The target was 8-oxo-dGTP diphosphatase from Hyphomicrobiales.

Target sequence: MKSDRRNLAEPSLAAGGVVLRSGAAPHVAIVRLRKRNQWVLPKGKLDAGETPRQAAEREVLEETGHRVMVHEFIGTLAYNTGGRSKVVHFWRMEATDEPTLPLMDDVKEVAWLPLEVAVERLSRGYEQAFLSHVGPLALQAATDAVSDREGPRREPPAPPPPAPPPVTAVQRFWRWLGGG

Starting minibinder sequence: MSEEKLEKVREKFKEIVRAHLGDPDKIKIESIEEVSVGGGDFVIIYYKDEDGDRHIIIPWADIEELLEEE

All structures and binding effects described here are model predictions, and experiments might show something different.

The first step, I56N, ranked far worse than the starting design, which remained the baseline. Ile56, in the binder's third strand, had rested against Thr76 and Ala78 in a strand of the target. With asparagine there, no reliable binding pose emerged. Asparagine is similar in size but polar, so this site probably needed a nonpolar side chain to cover the target's small residues.

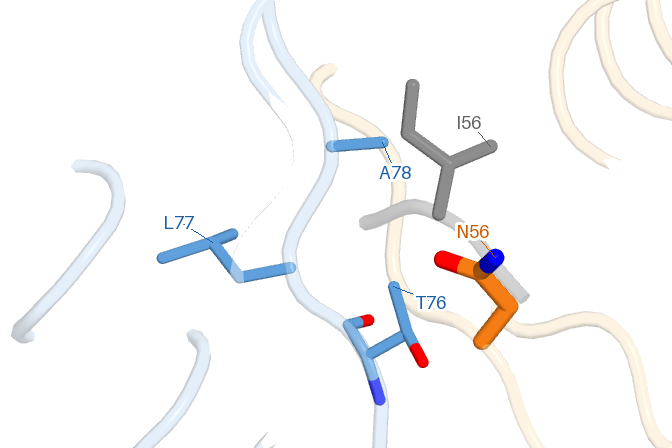
I56N beside target Thr76, Leu77 and Ala78, with the old side chain in gray, the new one in orange and target residues in blue. Only one of the repeated predictions is pictured each time, with dashes for its possible hydrogen bonds; the description keeps to bonds found in a majority of the models.

V37D was predicted to destabilize the complex and was dropped. Val37, in the binder's first strand, had lain against Gln128, Ala129 and Ser132 of a target helix, whereas aspartate only grazed Ser132. The binder shifted, bringing its Phe42 against target His133 but breaking the backbone hydrogen bond between its His55 and target Thr76. A carboxylate is costly to shield from water, which may explain its poor fit here.

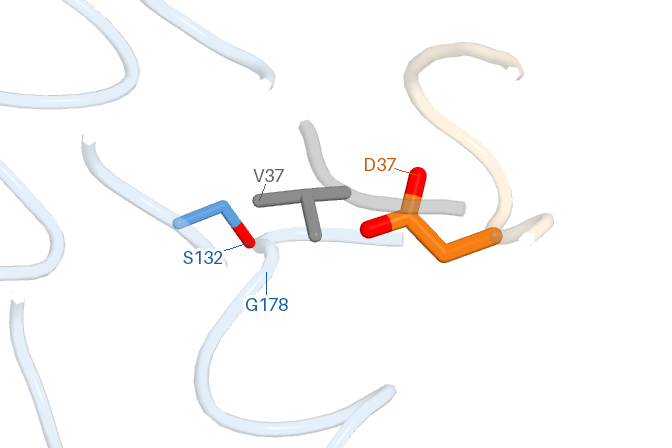
V37D near target Ser132 and Gly178, with the old binder laid onto the new pose.

The pair V35L+L66F scored far above the baseline and took its place. In the first strand, Val35 had lacked a steady contact, but the longer leucine reached target Ala129. Position 66, in the second helix, had no stable partner before or after. As the pose moved, binder Lys12 lost its hydrogen bond to target Asn80, and binder Ile16 left target Ala78. The added nonpolar contact was a plausible source of the gain, although neither replacement was tested alone.

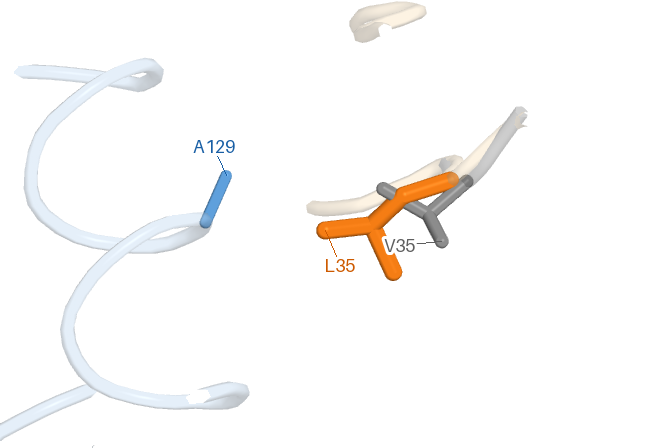
V35L and target Ala129, with the old binder overlaid on the new pose.

Next came R54S, which ranked worse and was not kept. Arg54, in the third strand, had leaned on target Phe73, and the short serine made no lasting contact. Arginine can lie along an aromatic ring, so losing that arrangement may have mattered in this design, though the pose also changed.

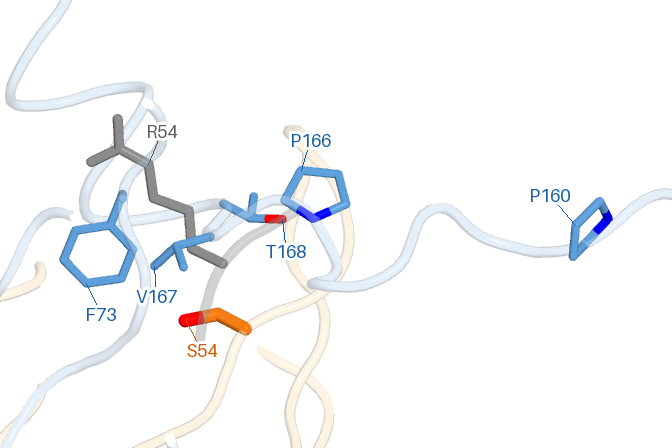
R54S with target Phe73, Pro160, Pro166, Val167 and Thr168.

P59R was predicted to diminish binding sharply, leaving the baseline unchanged. Pro59, in the binder's third strand, had sat against target Tyr79. Arginine instead touched target Tyr126 and hydrogen-bonded to the backbone of Asn80, while binder Lys12 regained its bond to Asn80. These additions did not compensate, suggesting that proline's rigid shape and its fit against the tyrosine ring were worth more.

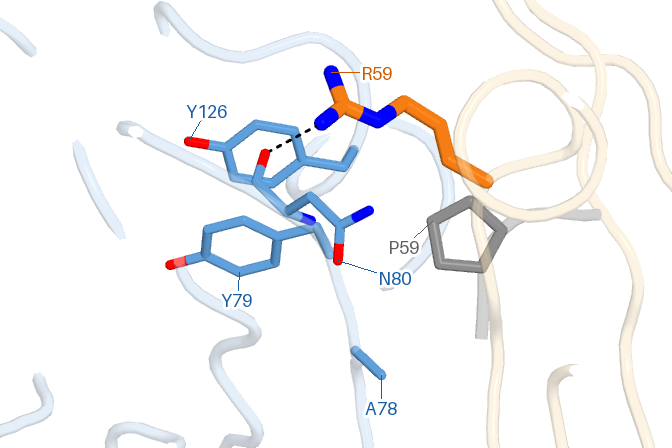
P59R among target Ala78, Tyr79, Asn80 and Tyr126.

F42L+P59R scored far below the baseline and was set aside. In the second strand, Phe42 had covered target Gly125, Tyr126 and Ala129; leucine touched Ala129 and His133, while Arg59 moved onto Gly125 and Tyr126. The first helix gained hydrogen bonds to target Asn80 and Ser85, but binder Tyr46, Arg54 and His55 lost their links to target His133, Phe73 and Thr76, respectively. Since P59R alone had cost so much, the effect of Leu42 remained unclear.

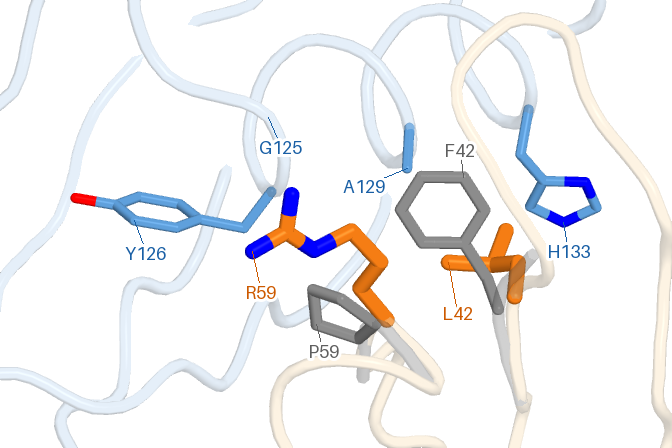
F42L+P59R near target Gly125, Tyr126, Ala129 and His133, with the old binder superimposed on the new pose.

A large predicted destabilization followed H20T+I44Q+D51L, and the baseline stood. His20, in the binder's first helix, had touched target Pro11, Ser12, Leu13 and Val87, of which the smaller threonine kept only Val87. In the second strand, Gln44 stayed against target His133, as isoleucine had, and added a hydrogen bond. Loop position 51 had no steady partner either way. Reduced coverage at position 20 was a possible cause, but the three effects could not be separated.

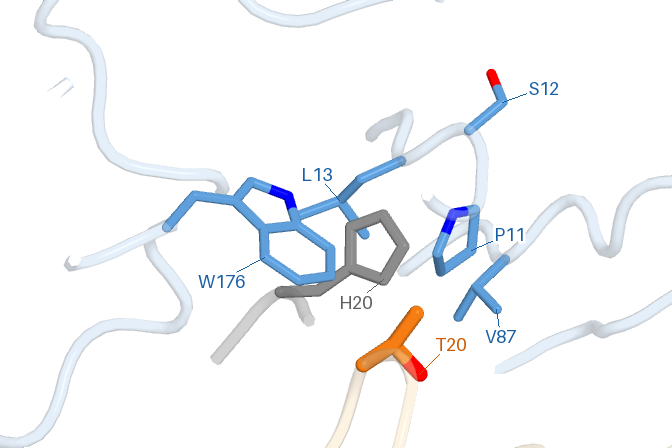
H20T with target Pro11, Ser12, Leu13, Val87 and Trp176.

D53N ranked about level with the baseline and was not adopted. Neither aspartate nor asparagine at this third-strand position held a consistent contact with the target. The pose shifted, but the negative charge seemed to matter little.

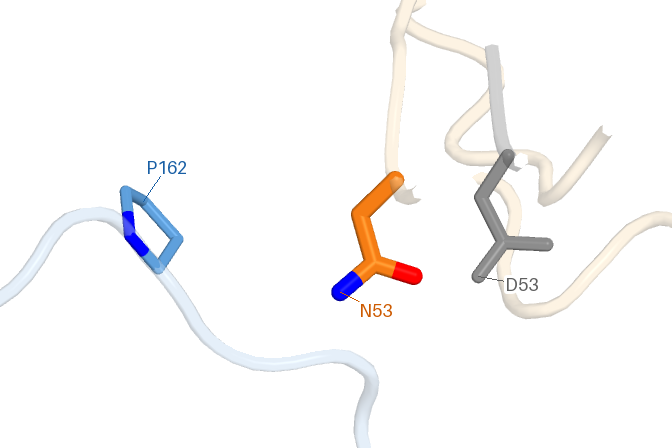
D53N near target Pro162.

H55L was predicted to stabilize the complex, and it became the baseline. His55 had rested on target His133. Leucine settled against target Gly75 and Val134 instead, preserving the backbone hydrogen bond to Thr76, and binder Ile16 returned to target Ala78. That backbone bond helped pair the binder's third strand with the target's strand, and a flexible nonpolar side chain probably suited the neighboring surface better than a polar ring.

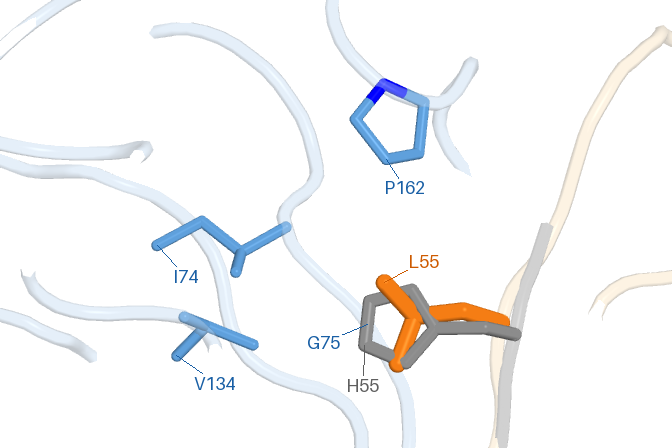
H55L beside target Ile74, Gly75, Val134 and Pro162, with the old binder laid onto the new pose.

With D49F+I56T, the design scored below the baseline, so both replacements were discarded. Loop position 49 made no steady contact as either residue. Thr56 kept isoleucine's contact with target Thr76 but lost Ala78. Although Phe49 could have contributed, the result agreed with the first step in suggesting that position 56 preferred a fully nonpolar side chain.

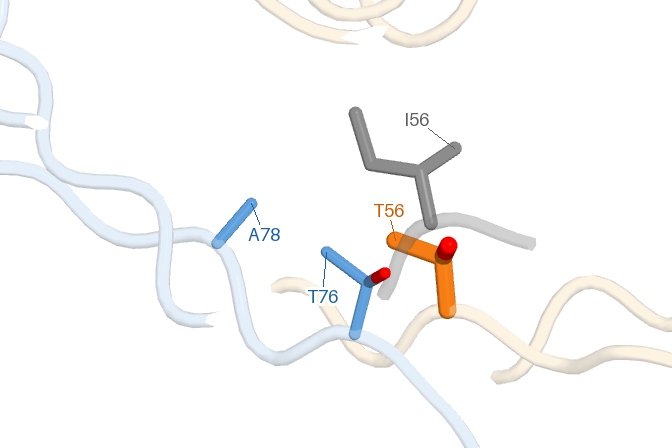
I56T with target Thr76 and Ala78.

I44E+D53M+R54K ranked worse and was not carried forward. Glu44 exchanged isoleucine's packing against target His133 for a hydrogen bond, Met53 found no regular partner, and Lys54 stayed on target Phe73 as arginine had. In the altered pose, binder Leu55 lost both Gly75 and Val134 of the target. The missing nonpolar contacts may have outweighed the new bond, though no single replacement could be blamed.

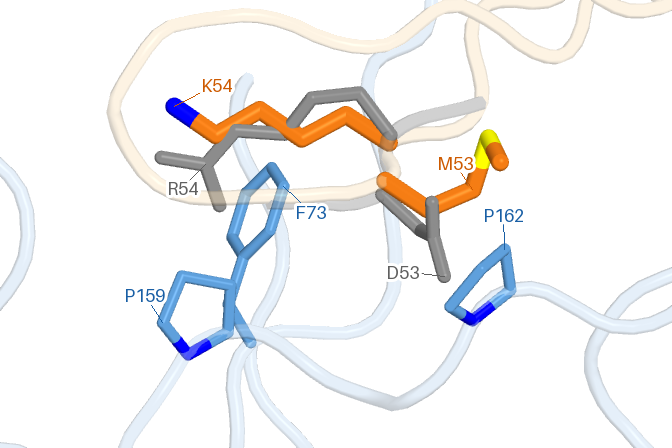
R54K+D53M near target Phe73, Pro159 and Pro162, with the old binder overlaid on the new pose.

The step H20F+R54Q+P59V fell far below the baseline in rank and was rejected. Beforehand, binder His20 had hydrogen-bonded to target Ser85 and touched Val87, while binder Arg54 and Pro59 had rested on target Phe73 and Tyr79. The variant had no dependable pose, so its contacts could not be interpreted. It had disturbed three contact sites at once, including the proline that had already proved sensitive.

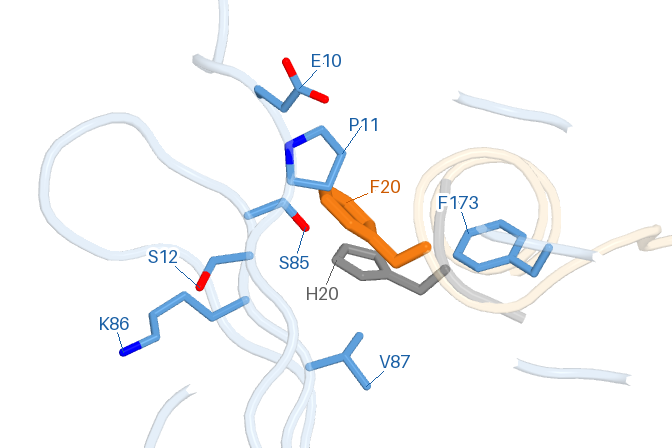
H20F near target Pro11, Ser12, Ser85, Lys86 and Val87, with the variant laid onto the earlier design's pose.

On its own, H20F was predicted to diminish binding, though less severely, and the baseline was retained. Phenylalanine touched target Leu13 but gave up histidine's contacts with Ser85 and Val87, and binder Ile16 slipped off target Ala78. Its ring cannot make histidine's hydrogen bonds. Taken with the threonine variant, this suggested that the site favored both histidine's reach and its polarity.

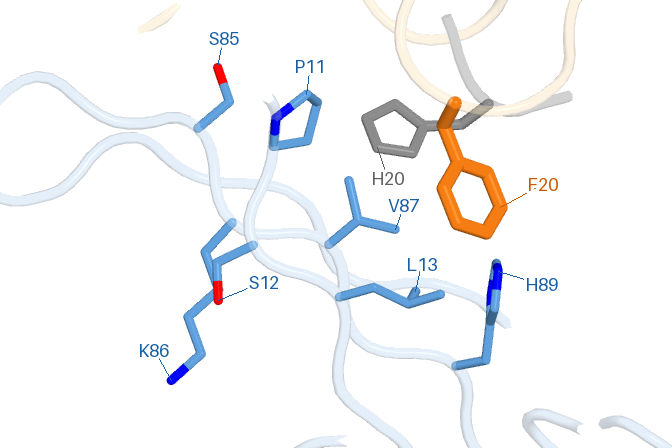
H20F among target Pro11, Ser12, Leu13, Ser85, Lys86, Val87 and His89.

G22S+L55M left predicted binding essentially unchanged and was not kept. Loop position 22 remained without a steady contact. Met55 maintained the backbone bond to target Thr76, while trading leucine's partners, Gly75 and Val134, for His133 and Phe173. The position apparently accepted more than one flexible nonpolar side chain.

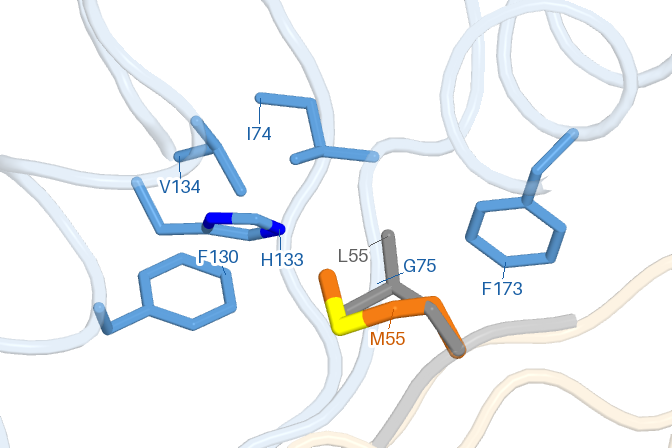
L55M with target Gly75, His133, Val134 and Phe173, with the old binder superimposed on the new pose.

G22M+P59A was predicted to destabilize the complex greatly, so the baseline held. Methionine at position 22 engaged the target no more than glycine had. Ala59 lost proline's contact with target Tyr79 and only brushed Ala78, which binder Ile16 no longer reached. Met22 might have played a part, but every design lacking Pro59 had fared badly, whether the substitute was large or small.

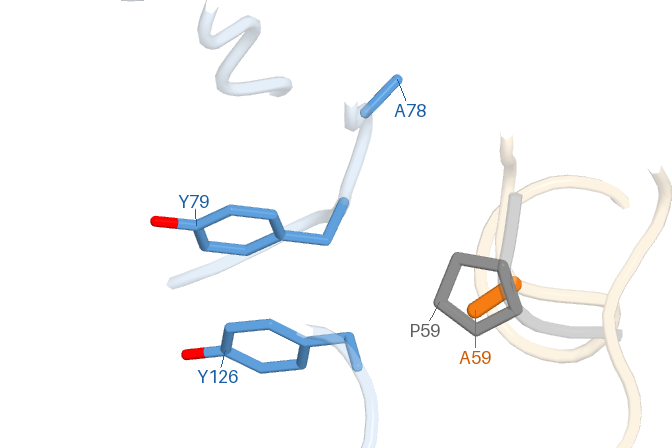
P59A beside target Ala78, Tyr79 and Tyr126.

R54S, tried again on the baseline that now contained Leu55, scored about the same and was not adopted. Serine retained only a faint contact with target Phe73, where arginine had packed. The contacts did not explain why the earlier penalty had gone, but the value of Arg54 seemed to depend on the surrounding design.

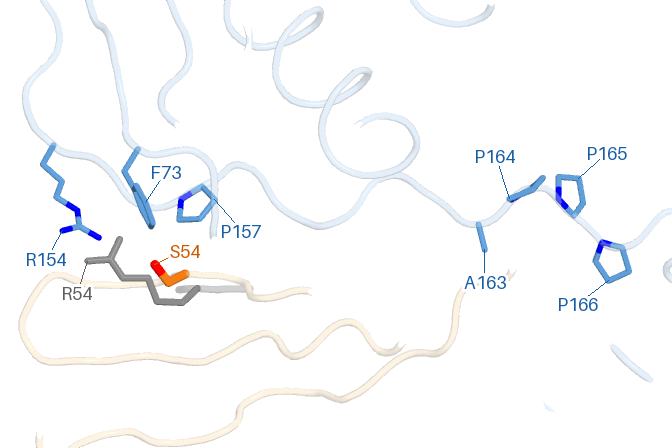
R54S with target Phe73, Arg154, Pro157 and Ala163 through Pro166.

L21A+G22Y+V37T ranked worse, and all three replacements were dropped. Leu21, in the first helix, had lightly touched target Val87 and His89; alanine had no steady contact, nor did Tyr22. Thr37 lost valine's hold on target Gln128 and Ala129. Binder His20 also left target Val87, and binder Phe42 left target Gly125. As with aspartate, polarity at position 37 may have hurt, although it was not isolated here.

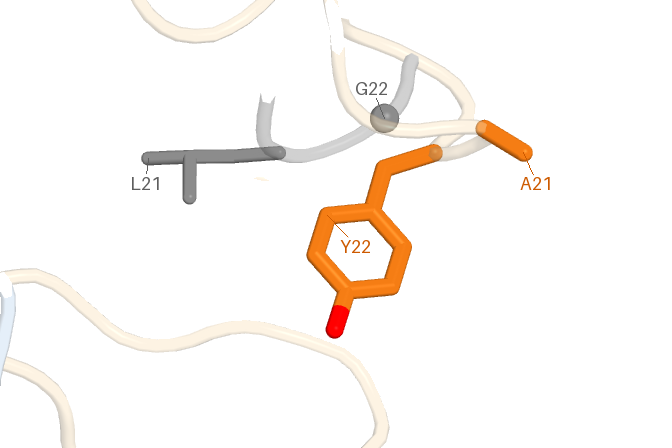
L21A+G22Y, with the old binder laid onto the new pose and no target residue close enough to be drawn.

K12Y+R54S+E70Q was predicted to boost binding and became the baseline. Lys12, in the first helix, had only skimmed target Asn80, whereas tyrosine lay against Leu8 in a loop near the target's N-terminus. Binder Glu15 and Ile16 also met Leu8, with Ile16 leaving Ala78, and binder Phe66 reached target Arg6. Ser54 just grazed target Phe73, and position 70 still had no stable partner. Because R54S alone had been neutral, the cluster around Leu8 was a likely explanation, though Tyr12 was never tested separately.

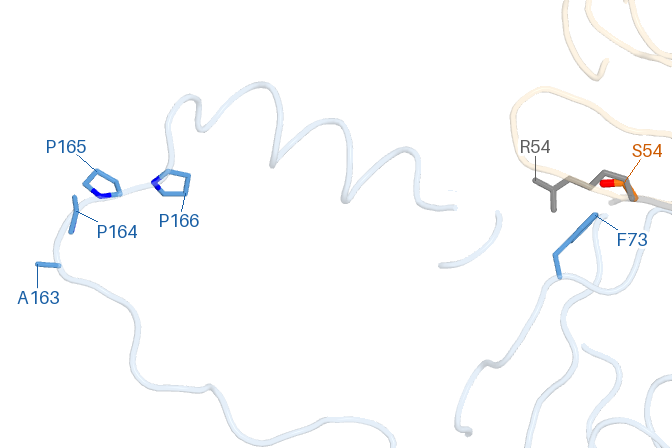
R54S near target Phe73 and Ala163 through Pro166.

This design was the best overall. It carried K12Y+V35L+R54S+H55L+L66F+E70Q, ranked far better than the start and had a confidently predicted interface.

Final sequence: MSEEKLEKVREYFKEIVRAHLGDPDKIKIESIEELSVGGGDFVIIYYKDEDGDSLIIIPWADIEEFLEEQ

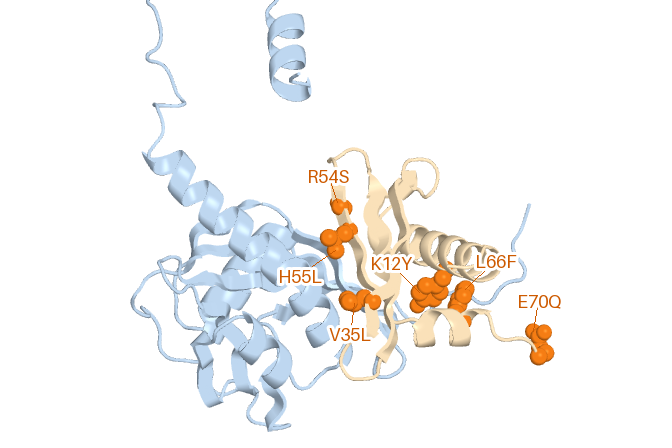
The whole final complex, with the target in pale blue, the binder in pale orange and side chains that differ from the start as orange spheres.

Against this target, the predictions favored a paired strand with nonpolar side chains around it. Binder residues 55 and 57 made backbone hydrogen bonds to target Thr76 and Ala78. Position 55 did best with leucine or methionine, position 56 with isoleucine, and position 59 with proline against target Tyr79. Ile57, never varied, touched target Leu77, Phe130 and His133.

On the target helix from Gly125 to His133, the favored design placed Leu35, Val37, Phe42 and Ile44, with a hydrogen bond from Tyr46 to His133. Elsewhere, binder His20 supplied a polar ring for target Ser85 and Val87, and binder Asp62 bonded to the backbone of target Asn80. Aromatic residues at binder positions 12 and 66 covered target Leu8, though their individual contributions were unresolved.

The predictions argued against replacing Pro59 or His20, and against polar side chains at positions 37 and 56. Polar residues at position 44 appeared only in lower-ranked combinations, despite their new hydrogen bonds. Positions 53 and 54 seemed more forgiving, the latter only in some backgrounds. Overall, the favored designs preserved the strand pairing and extended the nonpolar contacts around it.